Scientist: The target is a four-helix bundle copper-binding protein from Pseudomonadota: MPGVRQTAALQGCIVDCLECYSLCKQEAMNRCLEAGGPHVRPDHFRLMDDCAGICRTAADFMLSSSSFYPKVCAVCAEICDACAQSCEDIGGMDDCARACRGCAQSCRRLELPPSRGQRFG

The starting design is a 64-residue minibinder: SEAQRRKQQEPARMMSIDELKERIEKMKRIIANLKASGEDNAVHIGFNEQDLEVVKAELARQTA

This is the structural model for those sequences.
Amino acid sequence: MPGVRQTAALQGCIVDCLECYSLCKQEAMNRCLEAGGPHVRPDHFRLMDDCAGICRTAADFMLSSSSFYPKVCAVCAEICDACAQSCEDIGGMDDCARACRGCAQSCRRLELPPSRGQRFG
Amino acid sequence: SEAQRRKQQEPARMMSIDELKERIEKMKRIIANLKASGEDNAVHIGFNEQDLEVVKAELARQTA
Repeated sequence: MPGVRQTAALQGCIVDCLECYSLCKQEAMNRCLEAGGPHVRPDHFRLMDDCAGICRTAADFMLSSSSFYPKVCAVCAEICDACAQSCEDIGGMDDCARACRGCAQSCRRLELPPSRGQRFG
Repeated sequence: SEAQRRKQQEPARMMSIDELKERIEKMKRIIANLKASGEDNAVHIGFNEQDLEVVKAELARQTA
């Protein structure tokens, strides 16, 4: 059975994923479309959509206690970092970039069980 | 569910009053964004609404 700290890490990751999902979806469909220009560049817009989709999926796998959630979290972390980088490159998307970076960090704590000698940050 | 509520209660009991207040505001923002997304997020809204209620109850307990 997971201890209190593992339970807290899992619940926190679900929250971070839903924050990232909901913010990326809302920013893409509203702020990005209204701003135009680099905010609707296809590579950036696809990353926003990919990030929203994977974060919602990761939350679902964690909520259902799927044994596959660590693998989904690994993919989620990679996509969230890519989306965060794209937000940082464009500028003016600090909330989204921060949410993506935080979500990636939370997902990395869950993507693999700790090995001997490895430390959690 | 009751199992999910328990998983939310355990971390809330470890939070300070300031952390609980911050969590409440975070949950309100997430719920608002989930509702505004235009997608079917009933399960996800339910998770966050339950977490909000758990955190509010713990804040009330610590400040009673």

How does it sit?

Colleague: Every structure and binding effect here is computed by a model, not measured. The binder's second helix lies along target Val15, Leu18 and Ser22, with binder Lys26 forming salt bridges to target Asp16 and Glu19. The following loop meets target Tyr21, Lys25 and Arg56. The third helix contributes His44 and Phe47, while the first rests against target Thr7, Ala8 and Gln11.

Scientist: What happens with Lys7Val, Arg29Lys and Asn33Gly in the binder?

Colleague: Together they are predicted to impair binding. Lys7 originally rests on target Thr7 and Gln11, Arg29 grazes target Glu19, and Asn33 meets target Ser22. The variant has no reliable placement. Glycine may loosen the second helix, but the effects cannot be separated.

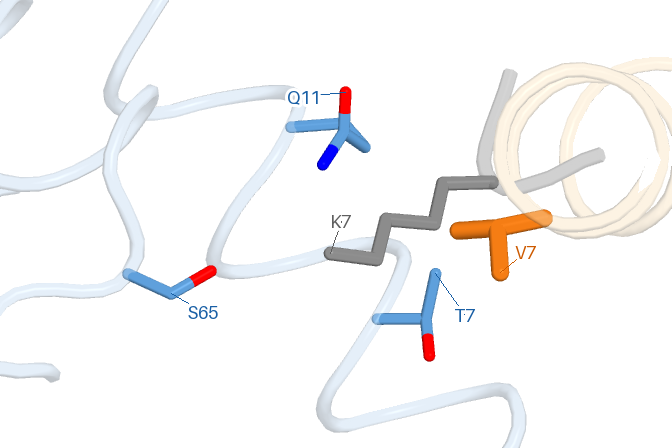
Lys7Val overlaid on the earlier pose, with the old side chain gray, the new one orange, and target Thr7, Gln11 and Ser65 blue. The close-ups each come from a single predicted structure, whose polar contacts are dashed; some don't hold up in repeat predictions, and the text doesn't count them.

Scientist: And Ile30Leu?

Colleague: It is predicted to be strongly deleterious. Ile30, on the second helix, fits against target Leu18 and Glu19, and with leucine the model cannot settle on a pose. Both are hydrophobic and equal in size, so the branching probably matters.

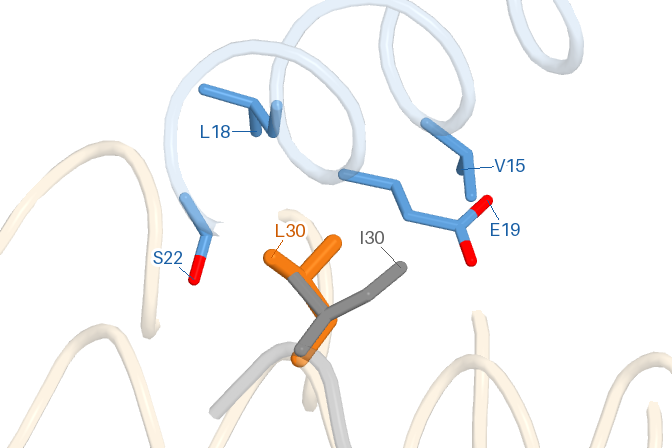
Ile30Leu beside target Val15, Leu18, Glu19 and Ser22.

Scientist: What about Arg29Lys, Asp40Pro and Asn41Asp?

Colleague: That variant is much less likely to bind, by the model. In the incumbent, the best design so far, the loop hydrogen-bonds to target Arg56 through Asp40's backbone, and to target Tyr21 and Arg56 through Asn41. No dependable complex emerges. Proline could distort the loop, though any of the changes may contribute.

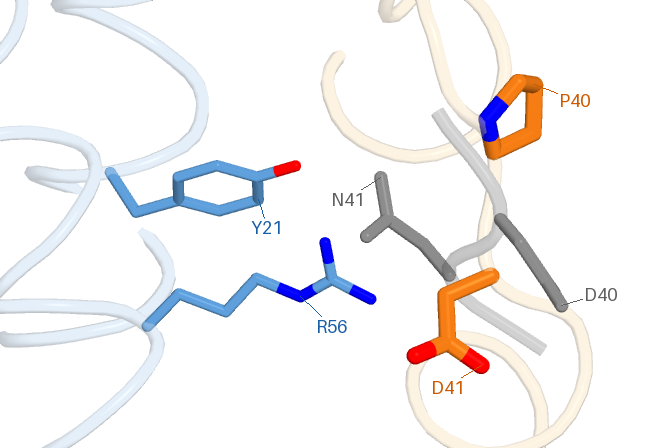
Asn41Asp and Asp40Pro overlaid on the earlier pose, near target Tyr21 and Arg56.

Scientist: How does His44Arg fare?

Colleague: It is predicted to be very harmful. His44 nestles against target Leu18 and Arg56 and hydrogen-bonds to target Asp60. Arginine leaves the docking uncertain, perhaps because it is too long and brings positive charge beside that target arginine.

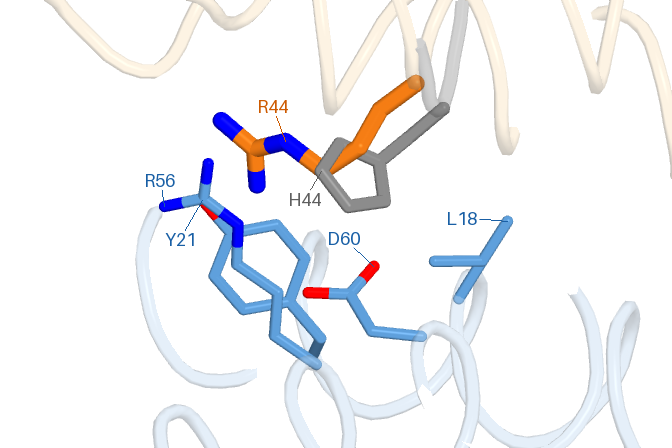
His44Arg overlaid on the earlier pose, near target Leu18, Tyr21, Arg56 and Asp60.

Scientist: And Ile30Lys?

Colleague: This is predicted to impair binding. Lysine could in principle pair with target Glu19, but no trustworthy pose supports that. As with leucine, losing isoleucine's fit against target Leu18 is a plausible cost.

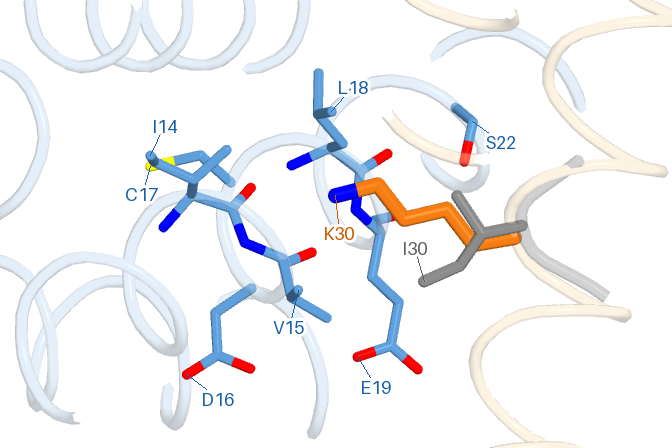
Ile30Lys overlaid on the earlier pose, near target Val15, Leu18 and Glu19.

Scientist: What does Asp40Tyr do?

Colleague: It is predicted to be highly deleterious, and the model cannot place the variant. Asp40 bonds to target Arg56 through its backbone, which tyrosine shares, so the contact alone does not explain this. Aspartate may help shape the loop.

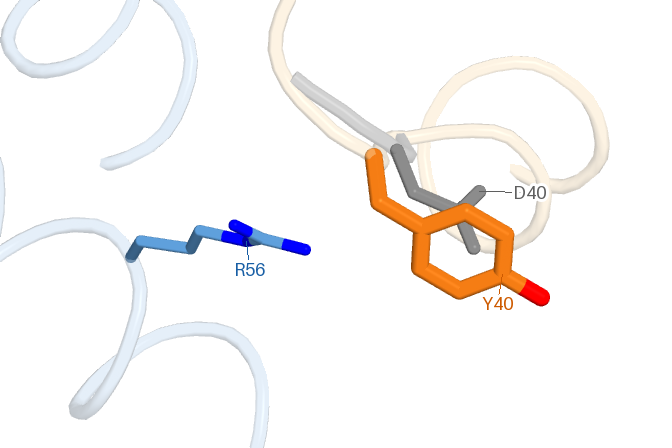
Asp40Tyr overlaid on the earlier pose, near target Arg56.

Scientist: Suppose Leu34Ser, His44Lys and Phe47Thr come together?

Colleague: They are predicted to impair binding severely. In the incumbent, Leu34 covers target Tyr21 and Ser22, His44 meets target Leu18, and Phe47 lies on target Ile14, Val15 and Leu63. The variant lacks a convincing pose, probably because so much nonpolar packing goes at once.

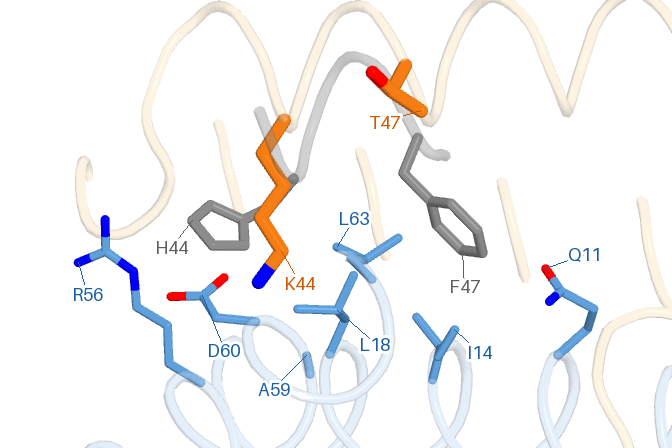
Phe47Thr and His44Lys overlaid on the earlier pose, near target Ile14, Leu18, Asp60 and Leu63.

Scientist: And His44Asn?

Colleague: It is predicted to be very harmful, with no clear docking. Asparagine can hydrogen-bond, as can arginine, so I infer that histidine's ring matters, packing against target Leu18 while reaching target Asp60.

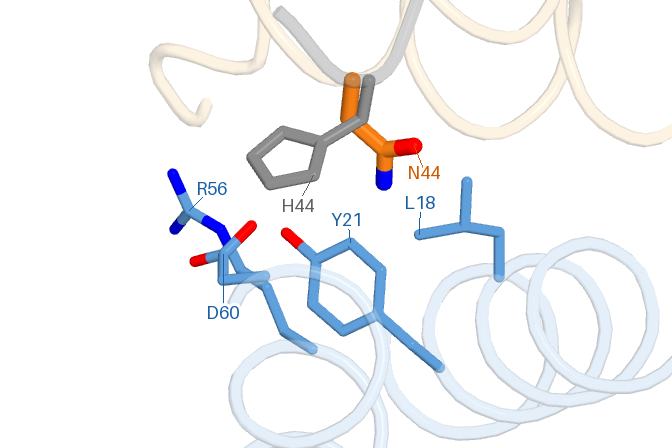
His44Asn overlaid on the earlier pose, near target Leu18, Arg56 and Asp60.

Scientist: What about Glu39Tyr, in the loop?

Colleague: That variant is less likely to bind, by the model. Glu39 forms a salt bridge with target Lys25 and a hydrogen bond with target Tyr21. Tyrosine's contacts are uncertain, but losing the negative charge is a likely cost.

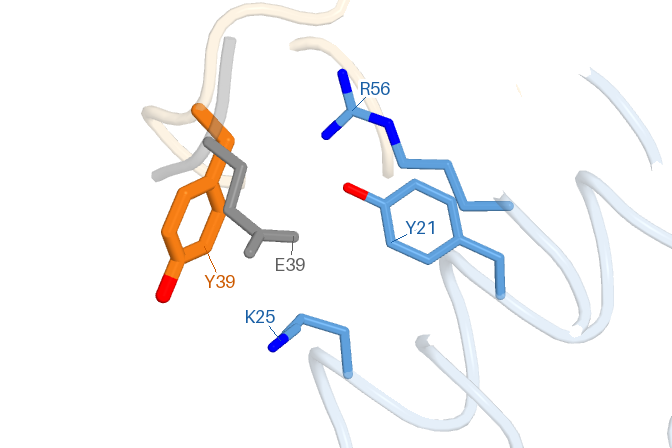
Glu39Tyr beside target Tyr21, Lys25 and Arg56.

Scientist: And Asn33Asp?

Colleague: It is predicted to be strongly deleterious. Asn33 rests on target Ser22, and the similarly shaped aspartate yields no reliable complex. Its charge may be unwelcome a helical turn from target Glu19.

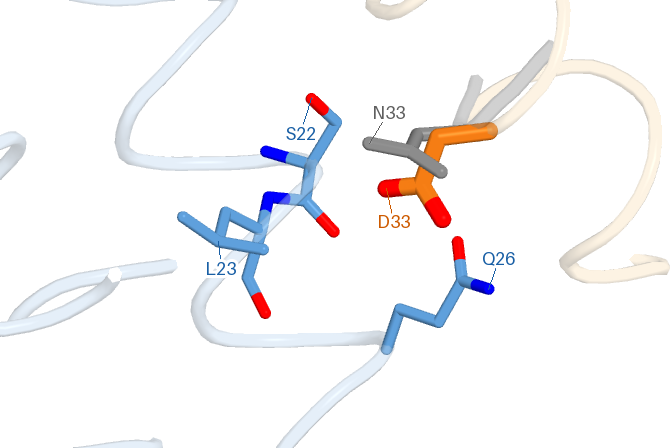
Asn33Asp overlaid on the earlier pose, near target Ser22, Leu23 and Gln26.

Scientist: What does Pro11Ala do?

Colleague: It is predicted to improve binding greatly, and this variant becomes the incumbent. Pro11 touches target Ala8, whereas alanine also reaches target Gln11. Elsewhere, binder Arg23, Lys26 and Phe47 gain packing against target Val15, Glu19 and Leu18, respectively, although hydrogen bonds from Glu39 to target Tyr21 and Asn41 to target Arg56 disappear. Proline lacks the backbone hydrogen that helices use, so alanine may let the first helix sit more regularly.

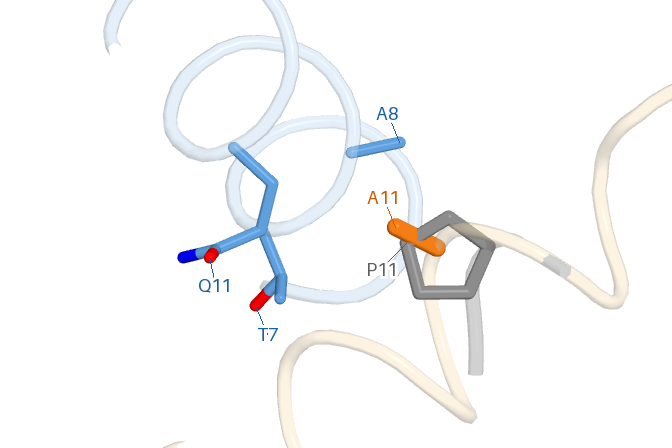
Pro11Ala beside target Thr7, Ala8 and Gln11.

Scientist: On that background, what about Lys7Thr, Ala36Glu and Asn41Phe?

Colleague: The combination is predicted to be very harmful. It replaces Lys7 against target Thr7 and Gln11, Ala36 at the fringe of target Gln26, and Asn41, which hydrogen-bonds to target Tyr21. Phenylalanine's side chain cannot make that bond, but without a credible pose it is only one suspect.

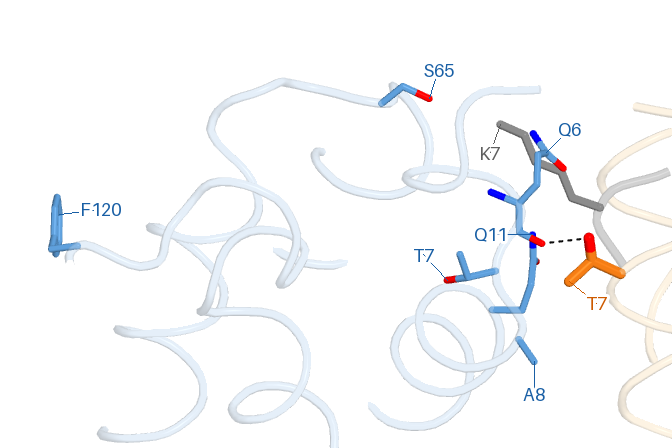
Lys7Thr beside target Thr7, Ala8 and Gln11.

Scientist: And Arg23Trp?

Colleague: It is predicted to impair binding. Arg23, on the second helix, leans on target Val15. Tryptophan keeps that contact and adds target Gly12, and the loop's lost hydrogen bonds return, so the contacts do not explain the decline.

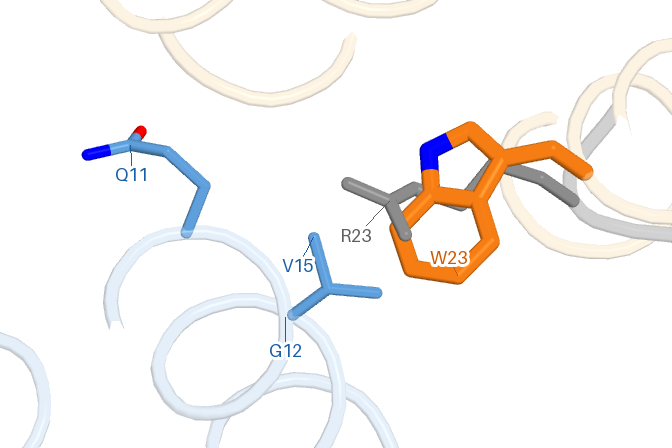
Arg23Trp beside target Gln11, Gly12 and Val15.

Scientist: How about Gln4Leu, Lys26Met and Glu39Ala?

Colleague: That variant is far less likely to bind, by the model, and its position is unresolved. The new side chains cannot reproduce Gln4's hydrogen bond to target Gln11, Lys26's salt bridges to target Asp16 and Glu19, or Glu39's to target Lys25. Their combined loss probably matters.

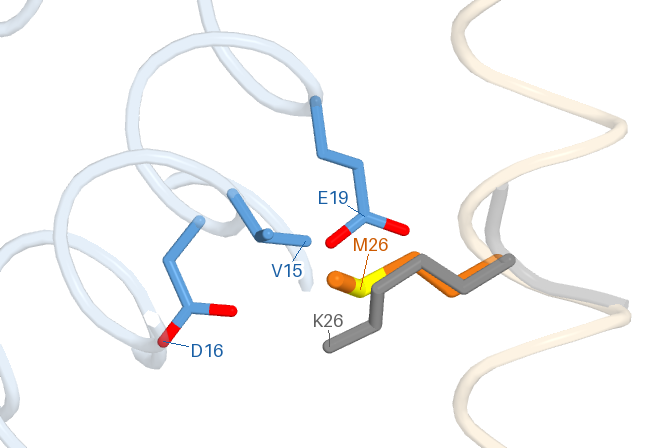
Lys26Met overlaid on the earlier pose, near target Val15, Asp16 and Glu19.

Scientist: And Asn33Arg?

Colleague: It is predicted to be beneficial, and joins Ala11 in the incumbent. Asn33 here touches target Ser22 and Gln26. Arginine hydrogen-bonds to target Ser22 and lies against both it and target Leu23, while binder Glu39 loses its packing against target Lys25. Given the aspartate result, reach and positive charge may both suit this spot.

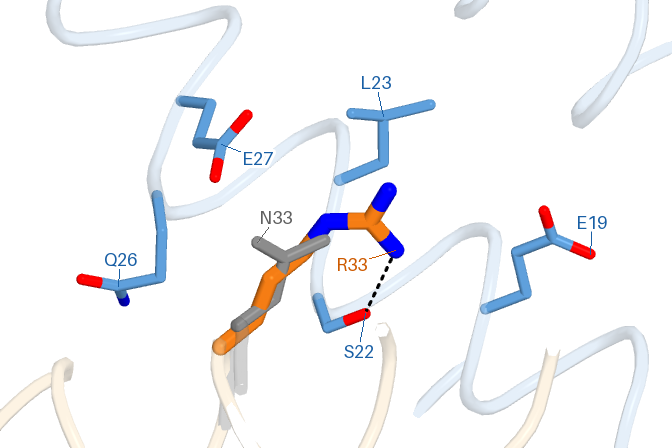
Asn33Arg beside target Glu19, Ser22, Leu23 and Gln26.

Scientist: What does Ala36Glu do alone?

Colleague: It is predicted to be about neutral and is not kept. Neither residue holds a steady target contact. This suggests that the earlier combination suffers from Lys7Thr, Asn41Phe or both, although the background differs.

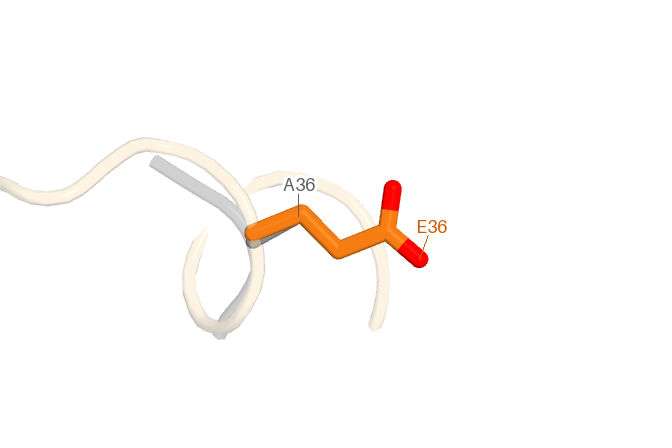
Ala36Glu, with no target residue close enough to draw.

Scientist: What about Arg23Lys, Val43Arg and Phe47Tyr?

Colleague: Together they are predicted to be deleterious. Val43 only skims target Leu63, whereas arginine packs there, pairs with target Asp60 and hydrogen-bonds to target Ser64. Tyr47 gains a hydrogen bond to target Gln11. However, binder positions 23, 30 and 47 all lose packing against target Val15, and Arg29 loses a salt bridge to target Glu19. Those losses may outweigh the new polar contacts.

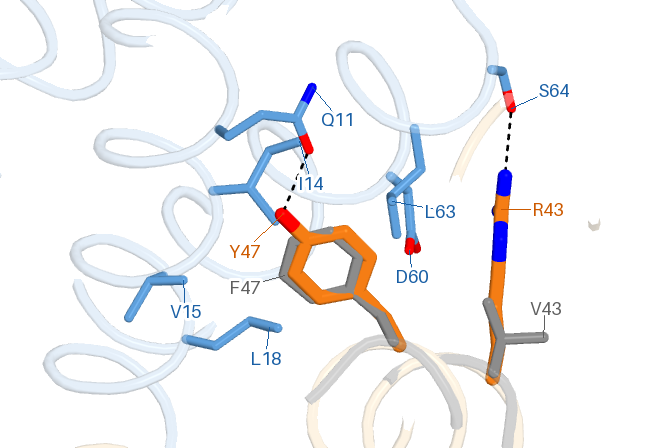
Phe47Tyr and Val43Arg beside target Gln11, Val15, Asp60, Leu63 and Ser64.

Scientist: And Arg33Tyr?

Colleague: It is predicted to impair binding sharply. Tyrosine lies against target Ser22, Lys25 and Gln26, giving up arginine's hydrogen bond and its contact with target Leu23. Binder Met14 and Leu34 lose packing against target Arg5 and Ser22, respectively, and Asn41 loses its bond to target Tyr21. The rigid ring may shift the wider interface.

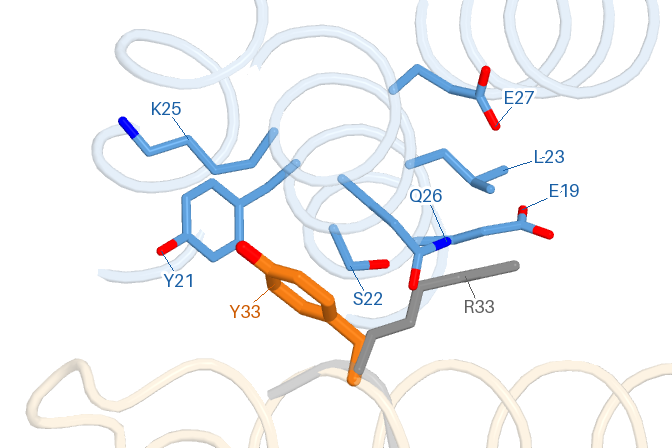
Arg33Tyr beside target Ser22, Leu23, Lys25 and Gln26.

Scientist: How about Lys7Ala, Met14Glu and Met27Asp?

Colleague: The set is predicted to be helpful and is carried forward. Lys7's packing against target Thr7 and Gln11 fades to a light touch. Met14 rests on target Val4 and Arg5, while glutamate merely brushes target Ala8. Position 27 hardly meets target Val15 either way. These thinner contacts do not explain the gain, and no single change can take the credit.

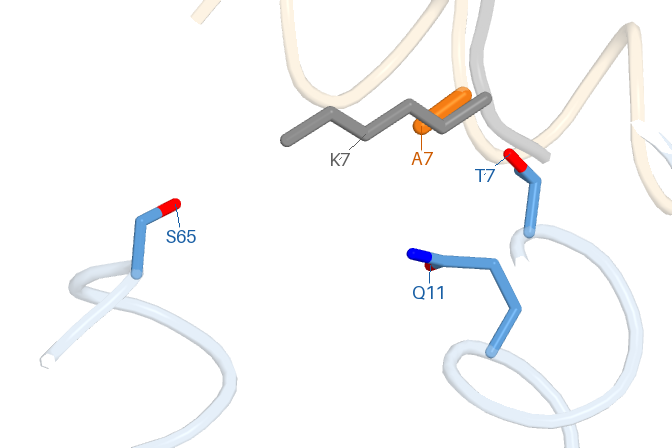
Lys7Ala beside target Thr7, Gln11 and Ser65.

Scientist: Which design is best overall?

Colleague: The one carrying Lys7Ala, Pro11Ala, Met14Glu, Met27Asp and Asn33Arg. By the model, it has a confident interface and is far more likely to bind than the start. Its sequence is: SEAQRRAQQEAAREMSIDELKERIEKDKRIIARLKASGEDNAVHIGFNEQDLEVVKAELARQTA

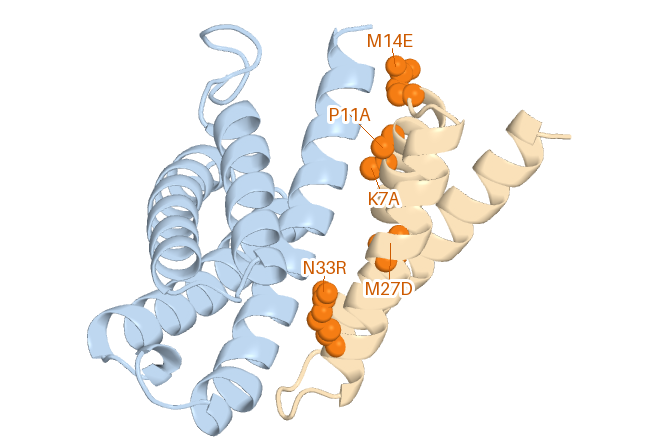
The final complex, with the target pale blue, the binder pale orange, and side chains that differ from the start as orange spheres.

Scientist: What does this target want from a binder?

Colleague: The predictions favor closely fitted hydrophobic side chains over target Ile14, Val15, Leu18 and Leu63, supplied by binder Ile30 and Phe47, with Leu34 against target Tyr21 and His44 reaching target Asp60. Around these they favor complementary charges: binder Lys26 and Arg29 facing the target's acidic Asp16 and Glu19 patch, and binder Glu39 facing target Lys25 and Arg56. They also favor helix-friendly alanine at binder position 11, arginine at 23 and 33, and a loop retaining Asp40 and Asn41. Support for positions 26, 29, 34, 41 and 47 comes only from contacts and combined changes.

The predictions argue against replacing binder Ile30 or His44, even conservatively, and against proline at 11, tryptophan at 23, aspartate at 33, or tyrosine at 33, 39 or 40. Extra contacts alone do not ensure better predicted binding, particularly when packing around target Val15 is given up.